The target is small ribosomal subunit protein bS16: MLKIRLARGGAKKRPFYSIVVTDSRNPRDGRFLEKLGTYNPMLARDHADRITLNDERATHWLKFGAQPTDRVARFLADRGLRAPVVHKETPKQSAPKAKAQERAKAAADAA

The starting binder is an antibody Fv: VH: EVQLVQSGAEVKKPGASVKVSCKASGFTFSDSDVHWVRQRPGQGLEWIGWIIPSTRYAMFDPKFQGKARITVDASISTAYLELSRLRSDDTAVYYCSRYWLEYWGQGTLVTVSS VL: AVVMTQTPLSLPVTLGQPASISCKSSQSLLNSNGNNNLNWFQQRPGQSPKRLIYLASSRDSGVPDRFSGSGSGTDFTLKISRVEAEDLGVYYCWQILNLRGTFGQGTKLEIK

The predicted pose of the binder on its target:
């Protein structure tokens, strides 16, 4: 199975990650297929180098079935390379609002 | 424009080795995979294997494992297929291909005969 | 190993008529993102192969819209809506599940 994941490096208190494509079916020798970029959590959220990514290569691997881990999926969505998770509306939230509007209208009419 | 230009035809004796080259132009060499495909006379396409140039991660069809070797030289934008212990049934046209077989070289005829 | 089986192996056609080629995979080619990693190639006589279709149904740039791919999982079809003389040659399906590629046997499209 193809994955896009973070591979940890850097110092013990200064983590640094490579964003890599891996195949879980290869011999476990630590190899990865391709390095797509880097993630440096020590940099400020708006820092240009906090996340670097080769967009074309990431898009390629996504098209051919590479499954990103949750953190990588967020990075890809933020760059427009993967759709964000769509939050489902719950019927409970919709139903109470509709009933409240119906009651308010009925109360107004009775007056 | 993306171009893949392969080395010229080869004539070899059984037991010899051959090294076919594939030079890329019109894109950054490390931006894509390299695949090798053969076609024996009158027969279909056979996938040999592939390599990712930047990491040299490679994979082969089992029937070519130990017979085929794929290497790259990024300084001259060239990939190579090396075949060892050639037999007469290795006579074929050998194609290189890139970007998951979107782009193809012109093919290299390797003839193995005594 | 993933086996790719094409039918028919030889397809005689009349110019201007439709043609249809089947490719069956011994394993599903549907990946985790909902794409089918199945590709179609054309090889005209004396030429290198040319990719026509990727991801089962996406046409490559410059491929005429008379070519279409369809199917999912294990069963795939390449269709030519109106065969032209330049379409003659051999057609192959190809997959690379588990990073090891396999071609089908080929289907020769020839004039009746």
């Amino acid at each position: 199975m193809l994955k896009i994941r973070l591979a940890r490096g850097g110092a013990k208190k200064r983590p640094f990650y490579s964003i890599v494509v891996t195949d879980s079916r290869n011999p476990r020798d630590g190899r990865f297929l391709e390095k797509l970029g880097t993630y440096n959590p020590m940099l400020a959220r708006d820092h240009a180098d906090r996340i670097t990514l080769n967009d074309e290569r990431a898009t390629h691997w996504l098209k051919f079935g590479a499954q990103p881990t949750d953190r990588v999926a967020r990075f890809l969505a933020d760059r427009g390379l993967r759709a964000p998770v769509v939050h489902k509306e719950t019927p409970k939230q919709s139903a109470p609002k509709a009933k409240a509007q119906e009651r308010a209208k009925a109360a107004a009419d009775a007056a | 424009e993306v171009q893949l230009v392969q080395s010229g035809a080869e004539v070899k004796k059984p037991g010899a080795s051959v090294k076919v080259s594939c030079k890329a132009s019109g894109f950054t060499f490390s931006d894509s995979d390299v695949h090798w495909v053969r076609q024996r006379p009158g027969q279909g396409l056979e996938w040999i294997g592939w390599i990712i140039p930047s990491t040299r991660y490679a994979m082969f069809d089992p029937k070519f494992q130990g017979k085929a070797r794929i290497t790259v030289d990024a300084s001259i934008s060239t990939a190579y297929l090396e075949l060892s212990r050639l037999r007469s049934d290795d006579t074929a046209v050998y194609y290189c291909s890139r970007y998951w077989l979107e782009y193809w070289g012109q093919g290299t005829l390797v003839t193995v005969s005594s | 190993a993933v086996v790719m089986t094409q039918t028919p192996l030889s397809l005689p056609v009349t110019l201007g008529q439709p043609a249809s080629i089947s490719c069956k995979s011994s394993q599903s080619l549907l990946n985790s993102n909902g794409n089918n990693n199945l590709n179609w190639f054309q090889q005209r006589p004396g030429q290198s192969p040319k990719r026509l279709i990727y991801l089962a149904s996406s046409r490559d740039s410059g491929v005429p819209d008379r070519f279409s791919g369809s199917g999912s999982g294990t069963d795939f079809t390449l269709k030519i809506s109106r065969v032209e003389a330049e379409d003659l040659g051999v057609y192959y399906c190809w997959q690379i599940l588990n990073l090891r590629g396999t071609f089908g046997q080929g289907t020769k499209l020839e004039i009746k």

Numbering is sequential along each chain. Binder residues are labelled VH or VL, and all others belong to the target. The site comprises a helix (Glu56 to Phe64), its flanking loops, neighbouring strand residues including Leu33, and loop residues such as Arg25. All structures and binding changes here are computed, not measured.

The predicted outcome of VH Ser32 to Thr with VL Ser32 to Pro is a gain in binding. VL Pro32 rests against Gln67, giving up the serine's hydrogen bonds to that residue and the Gly65 backbone. VH position 32 still only grazes Arg57, while VH Asp31 shifts its hydrogen bonding from Arg57 to Asn54. Proline may stiffen its loop, but neither substitution is isolated. This variant becomes the working design.

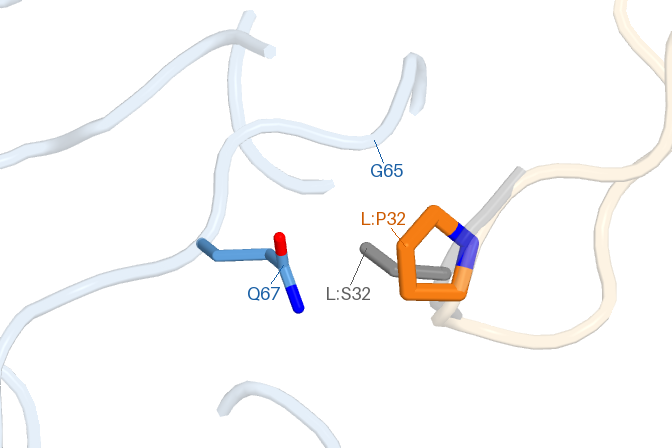
VL Ser32 to Pro near Gly65 and Gln67, with the old binder overlaid on the new pose, the old side chain gray, the new orange and target residues blue. Here and below, any dashes link polar atoms that lie close in one sampled model; the text follows the consensus of the predictions, so the two can differ.

VH Asp31 to Asn and VH Thr55 to Ser, applied together, yield a binder predicted to be tighter. VH Asp31 sits close to the like-charged Glu56, whereas the neutral asparagine hydrogen-bonds to it as well as to Asn54. VH Ser55 keeps the bond to the Leu33 backbone but loses packing against Phe32 and Leu33. Relief of repulsion is a plausible cause, and both substitutions are carried forward.

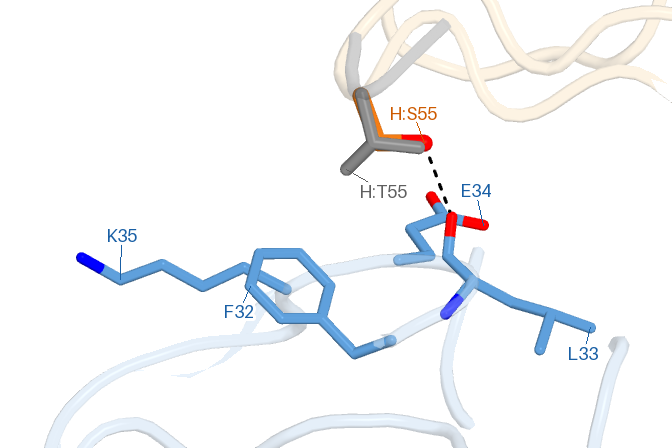
VH Thr55 to Ser near Phe32, Leu33 and Glu34.

VH Asp33 to Trp with VH Tyr57 to Arg seems to hurt predicted binding greatly. The variant cannot be placed reliably, so its contacts are unknown. It removes the VH Asp33 salt bridge to Arg57 and puts a positive charge where VH Tyr57 lies against Arg31 and Leu33. Either could be costly, and neither is kept.

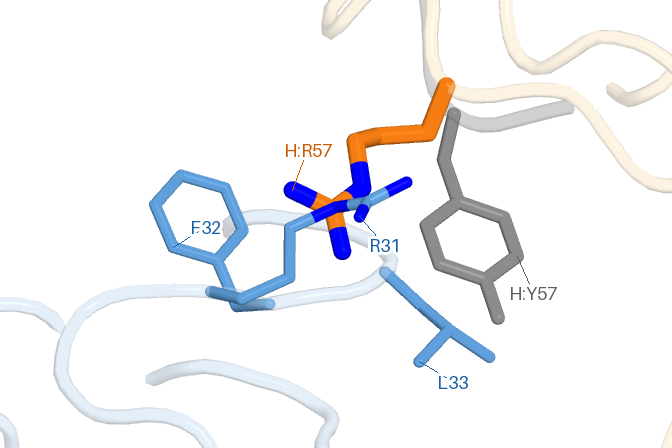
VH Tyr57 to Arg, overlaid on the earlier pose, near Arg31, Phe32 and Leu33.

With VH Tyr57 to Ala and VH Tyr99 to Lys, the modelled association seems to hold. VH Ala57 retains Leu33 but loses Arg31. VH Lys99 forms a salt bridge with Glu56, perhaps offsetting the tyrosine's lost hydrogen bond and its packing along Glu56, Arg57 and His60. The working design is unchanged.

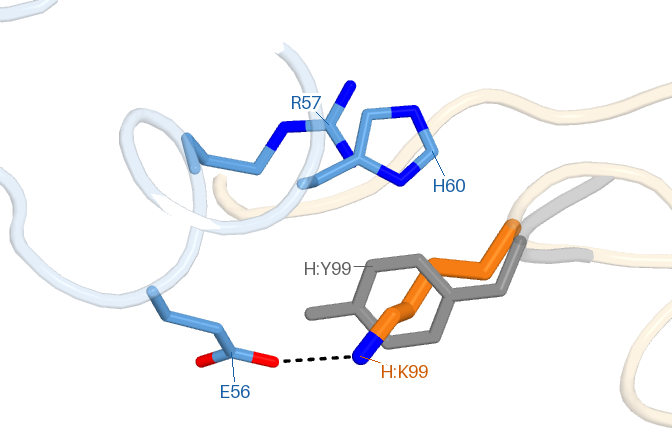
VH Tyr99 to Lys near Glu56, Arg57 and His60.

The computed outcome of VH Asn31 to Ser with VH Asp33 to Leu is a large loss of binding. No dependable structure emerges. Leucine cannot pair with the charge of Arg57, and serine may be too short to span Asn54 and Glu56. The variant is dropped.

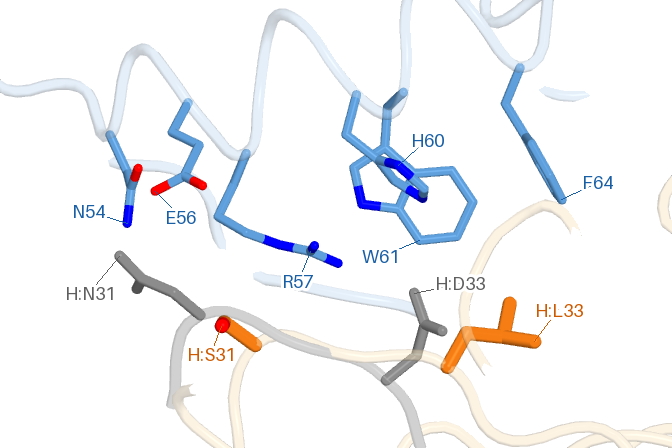
VH Asn31 to Ser and VH Asp33 to Leu near Asn54, Glu56, Arg57 and His60.

VH Ser30 to Asn and VH Asp33 to Asn yield a binder expected to be looser, and are not retained. VH position 30 loses only a marginal contact with Glu34. VH Asn33 hydrogen-bonds to Arg57 and His60 in place of the salt bridge, suggesting that similar shape does not compensate for the missing charge.

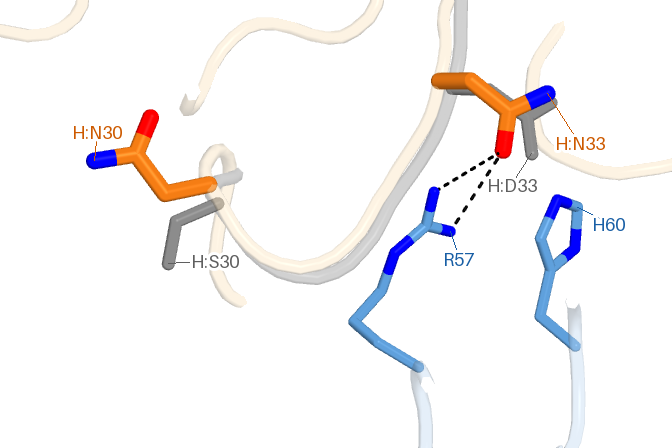
VH Ser30 to Asn and VH Asp33 to Asn with Arg57 and His60, the old binder overlaid on the new pose.

VH Thr32 to Ala with VL Pro32 to Ala seems not to matter for predicted binding. VH Ala32 remains at the fringe of Arg57, and VL Ala32 meets Gln67 as proline does, so the ring appears dispensable. The working design stands.

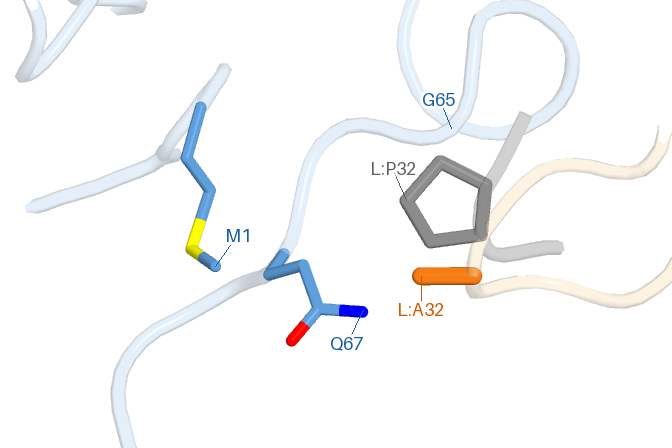
VL Pro32 to Ala near Met1, Gly65 and Gln67.

With VH Ile52 to Gly and VH Tyr57 to Phe, the predicted association seems to deteriorate sharply. VH Phe57 preserves the packing against Arg31 and Leu33, but glycine abandons the isoleucine's contacts with Leu33, Glu34 and Trp61. Uncovering this largely hydrophobic patch is the likelier cause. Both substitutions are discarded.

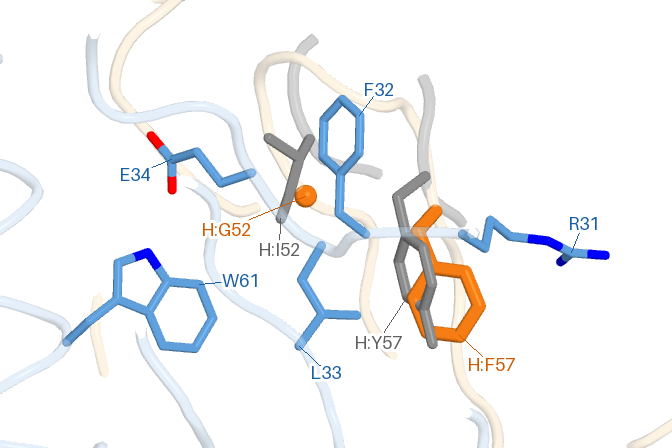
VH Ile52 to Gly and VH Tyr57 to Phe near Arg31, Leu33, Glu34 and Trp61.

The outcome of VH Tyr57 to Ser with VL Asn35 to Tyr is no real change in computed binding. VH Ser57 loses Arg31, keeps Leu33 and hydrogen-bonds to the Phe32 backbone. VL Tyr35 lies against Lys63 instead of bonding to its backbone. These exchanges may balance, and neither is adopted.

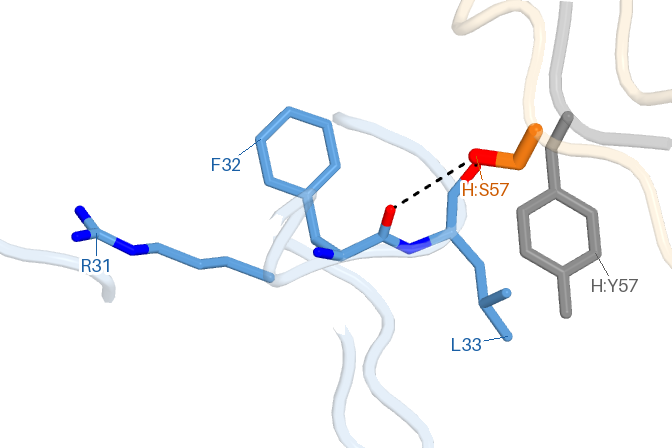
VH Tyr57 to Ser near Arg31, Phe32 and Leu33.

VH Tyr99 to Lys and VL Asn33 to Phe yield a binder modelled as looser, and are set aside. Here VH Lys99 only brushes Glu56 and His60. VL Phe33 contacts Gln67 but cannot make the asparagine's hydrogen bonds to the Leu62 and Lys63 backbone. The earlier tolerance of lysine points toward the VL substitution, although the lysine's absent salt bridge may also contribute.

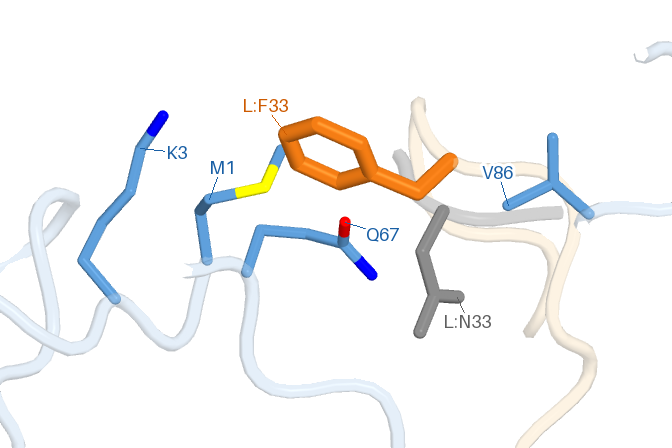
VL Asn33 to Phe near Met1, Lys3, Gln67 and Val86, the old binder overlaid on the new pose.

VH Asn31 to Asp with VL Pro32 to Ser seems to hurt modelled binding. Both restore starting residues. VL Ser32 regains its hydrogen bond to Gln67, while VH Asp31 keeps Asn54 but loses the bond to Glu56, consistent with repulsion between the acids. Neither reversion is kept.

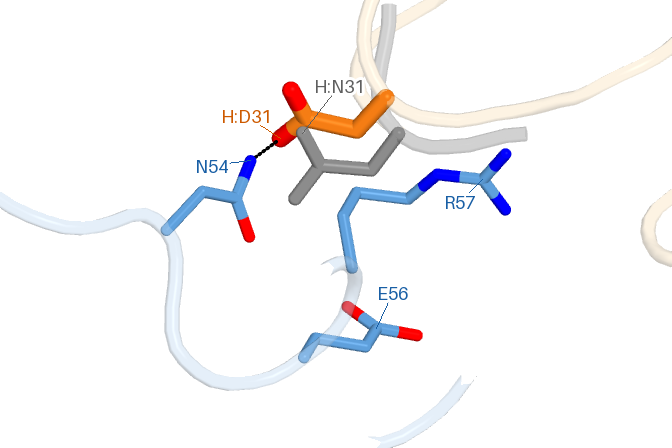
VH Asn31 to Asp near Asn54, Glu56 and Arg57.

With VH Tyr57 to Trp and VL Asn31 to Pro, the computed association seems to hold. The larger VH ring contacts Leu33 but no longer Arg31. VL Pro31 stays against Gly65 without the hydrogen bond to the Phe64 backbone. The contacts do not explain why these losses are tolerated, and the working design stays the same.

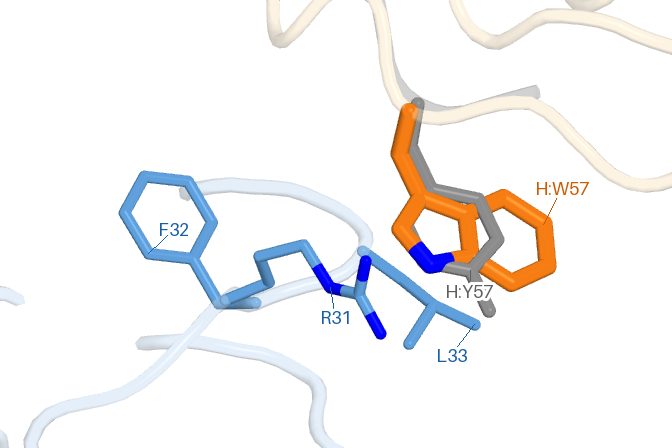
VH Tyr57 to Trp near Arg31, Phe32 and Leu33.

The predicted outcome of VH Ser30 to Thr with VL Asn35 to Tyr is a gain in binding, and both enter the working design. VH Thr30 makes no stable target contact, where serine skims Glu34. VL Tyr35 again trades a backbone hydrogen bond for packing against Lys63, whose long aliphatic stem suits a ring. VH Asp33 adds a bond to His60, and VH Trp100 exchanges Trp61 for Lys63. These shifts also occur in the neutral variant pairing VL Tyr35 with VH Ser57, so they do not fully explain the gain.

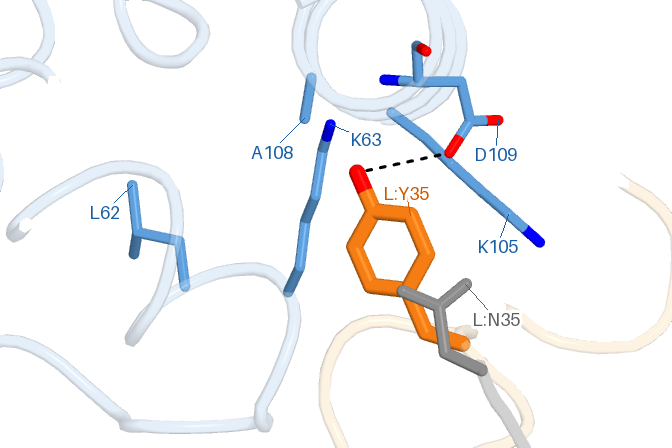
VL Asn35 to Tyr near Leu62, Lys63 and Lys105.

VL Asn37 to Ala and VL Asn98 to Val yield a binder predicted to be looser, and are rejected. VL position 37 only skirts Phe64 with either residue. VL Val98 gives up the asparagine's hydrogen bond and packing with Arg25, probably the greater cost, since valine offers arginine no polar partner.

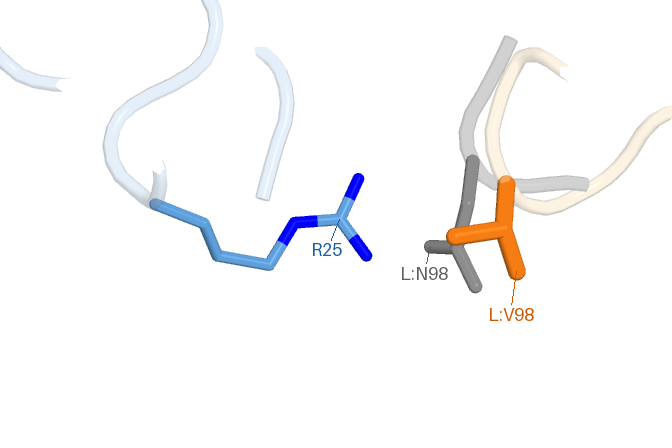
VL Asn98 to Val near Arg25.

VH Trp100 to Phe with VH Glu102 to Asp seems to make little difference to expected binding. The smaller ring still covers His60 and Phe64, though not Lys63, and neither acid at VH position 102 steadily engages the target. The working design is retained.

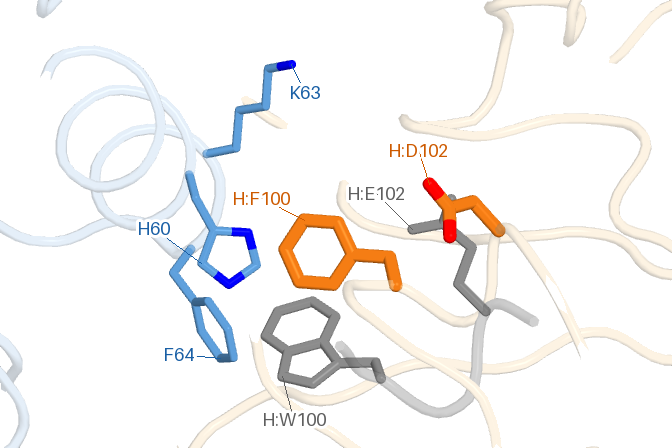
VH Trp100 to Phe and VH Glu102 to Asp, with His60, Lys63 and Phe64.

With VH Asp33 to Asn and VH Ile52 to Thr, the modelled association seems to deteriorate severely. The Arg57 salt bridge becomes a hydrogen bond, and VH Thr52 bonds to the Leu33 backbone but loses Trp61. VH Asn31 and VH Tyr99 also lose their hydrogen bonds. The drop suggests that weakening the charge pair and the hydrophobic patch together compounds the damage. The variant is not kept.

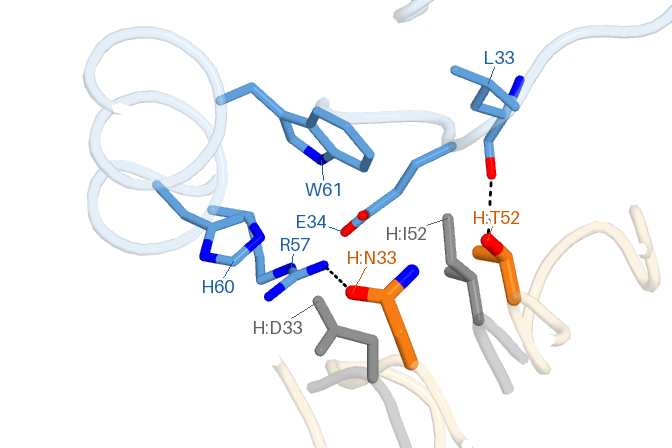
VH Asp33 to Asn and VH Ile52 to Thr near Leu33, Arg57, His60 and Trp61.

The best design carries VH Thr30, VH Asn31, VH Thr32, VH Ser55, VL Pro32 and VL Tyr35. It is predicted to bind far better than the start, with a confidently modelled interface.

Its sequence is: VH: EVQLVQSGAEVKKPGASVKVSCKASGFTFTNTDVHWVRQRPGQGLEWIGWIIPSSRYAMFDPKFQGKARITVDASISTAYLELSRLRSDDTAVYYCSRYWLEYWGQGTLVTVSS VL: AVVMTQTPLSLPVTLGQPASISCKSSQSLLNPNGYNNLNWFQQRPGQSPKRLIYLASSRDSGVPDRFSGSGSGTDFTLKISRVEAEDLGVYYCWQILNLRGTFGQGTKLEIK

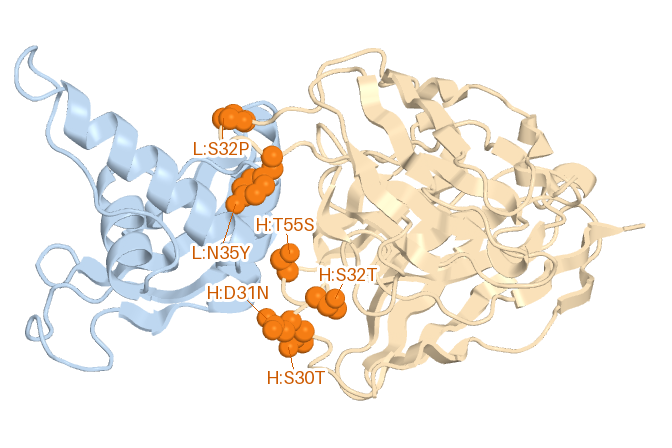
The whole complex, with the target pale blue, the binder pale orange and side chains that differ from the start as orange spheres.

Against this target, the predictions favor an acid at VH 33 facing Arg57 and a substantial hydrophobic side chain at VH 52 spanning Leu33 and Trp61. Every variant altering either fares worse, although the substitutions always come in pairs, so individual roles remain inferences. Neutral hydrogen-bonding side chains appear to suit VH 31 beside Asn54 and Glu56, VL 33 at the end of the helix, and VL 98 against Arg25. In the best design, aromatic rings at VH 99, VH 100 and VL 35 cover the helix, with phenylalanine apparently sufficient at VH 100. VH 57 accepts alanine, serine or tryptophan, and VL 32 accepts proline or alanine. The predictions argue against neutralizing VH 33, shrinking VH 52, placing an acid beside Glu56, or replacing the amides at VL 33 and VL 98 with nonpolar groups.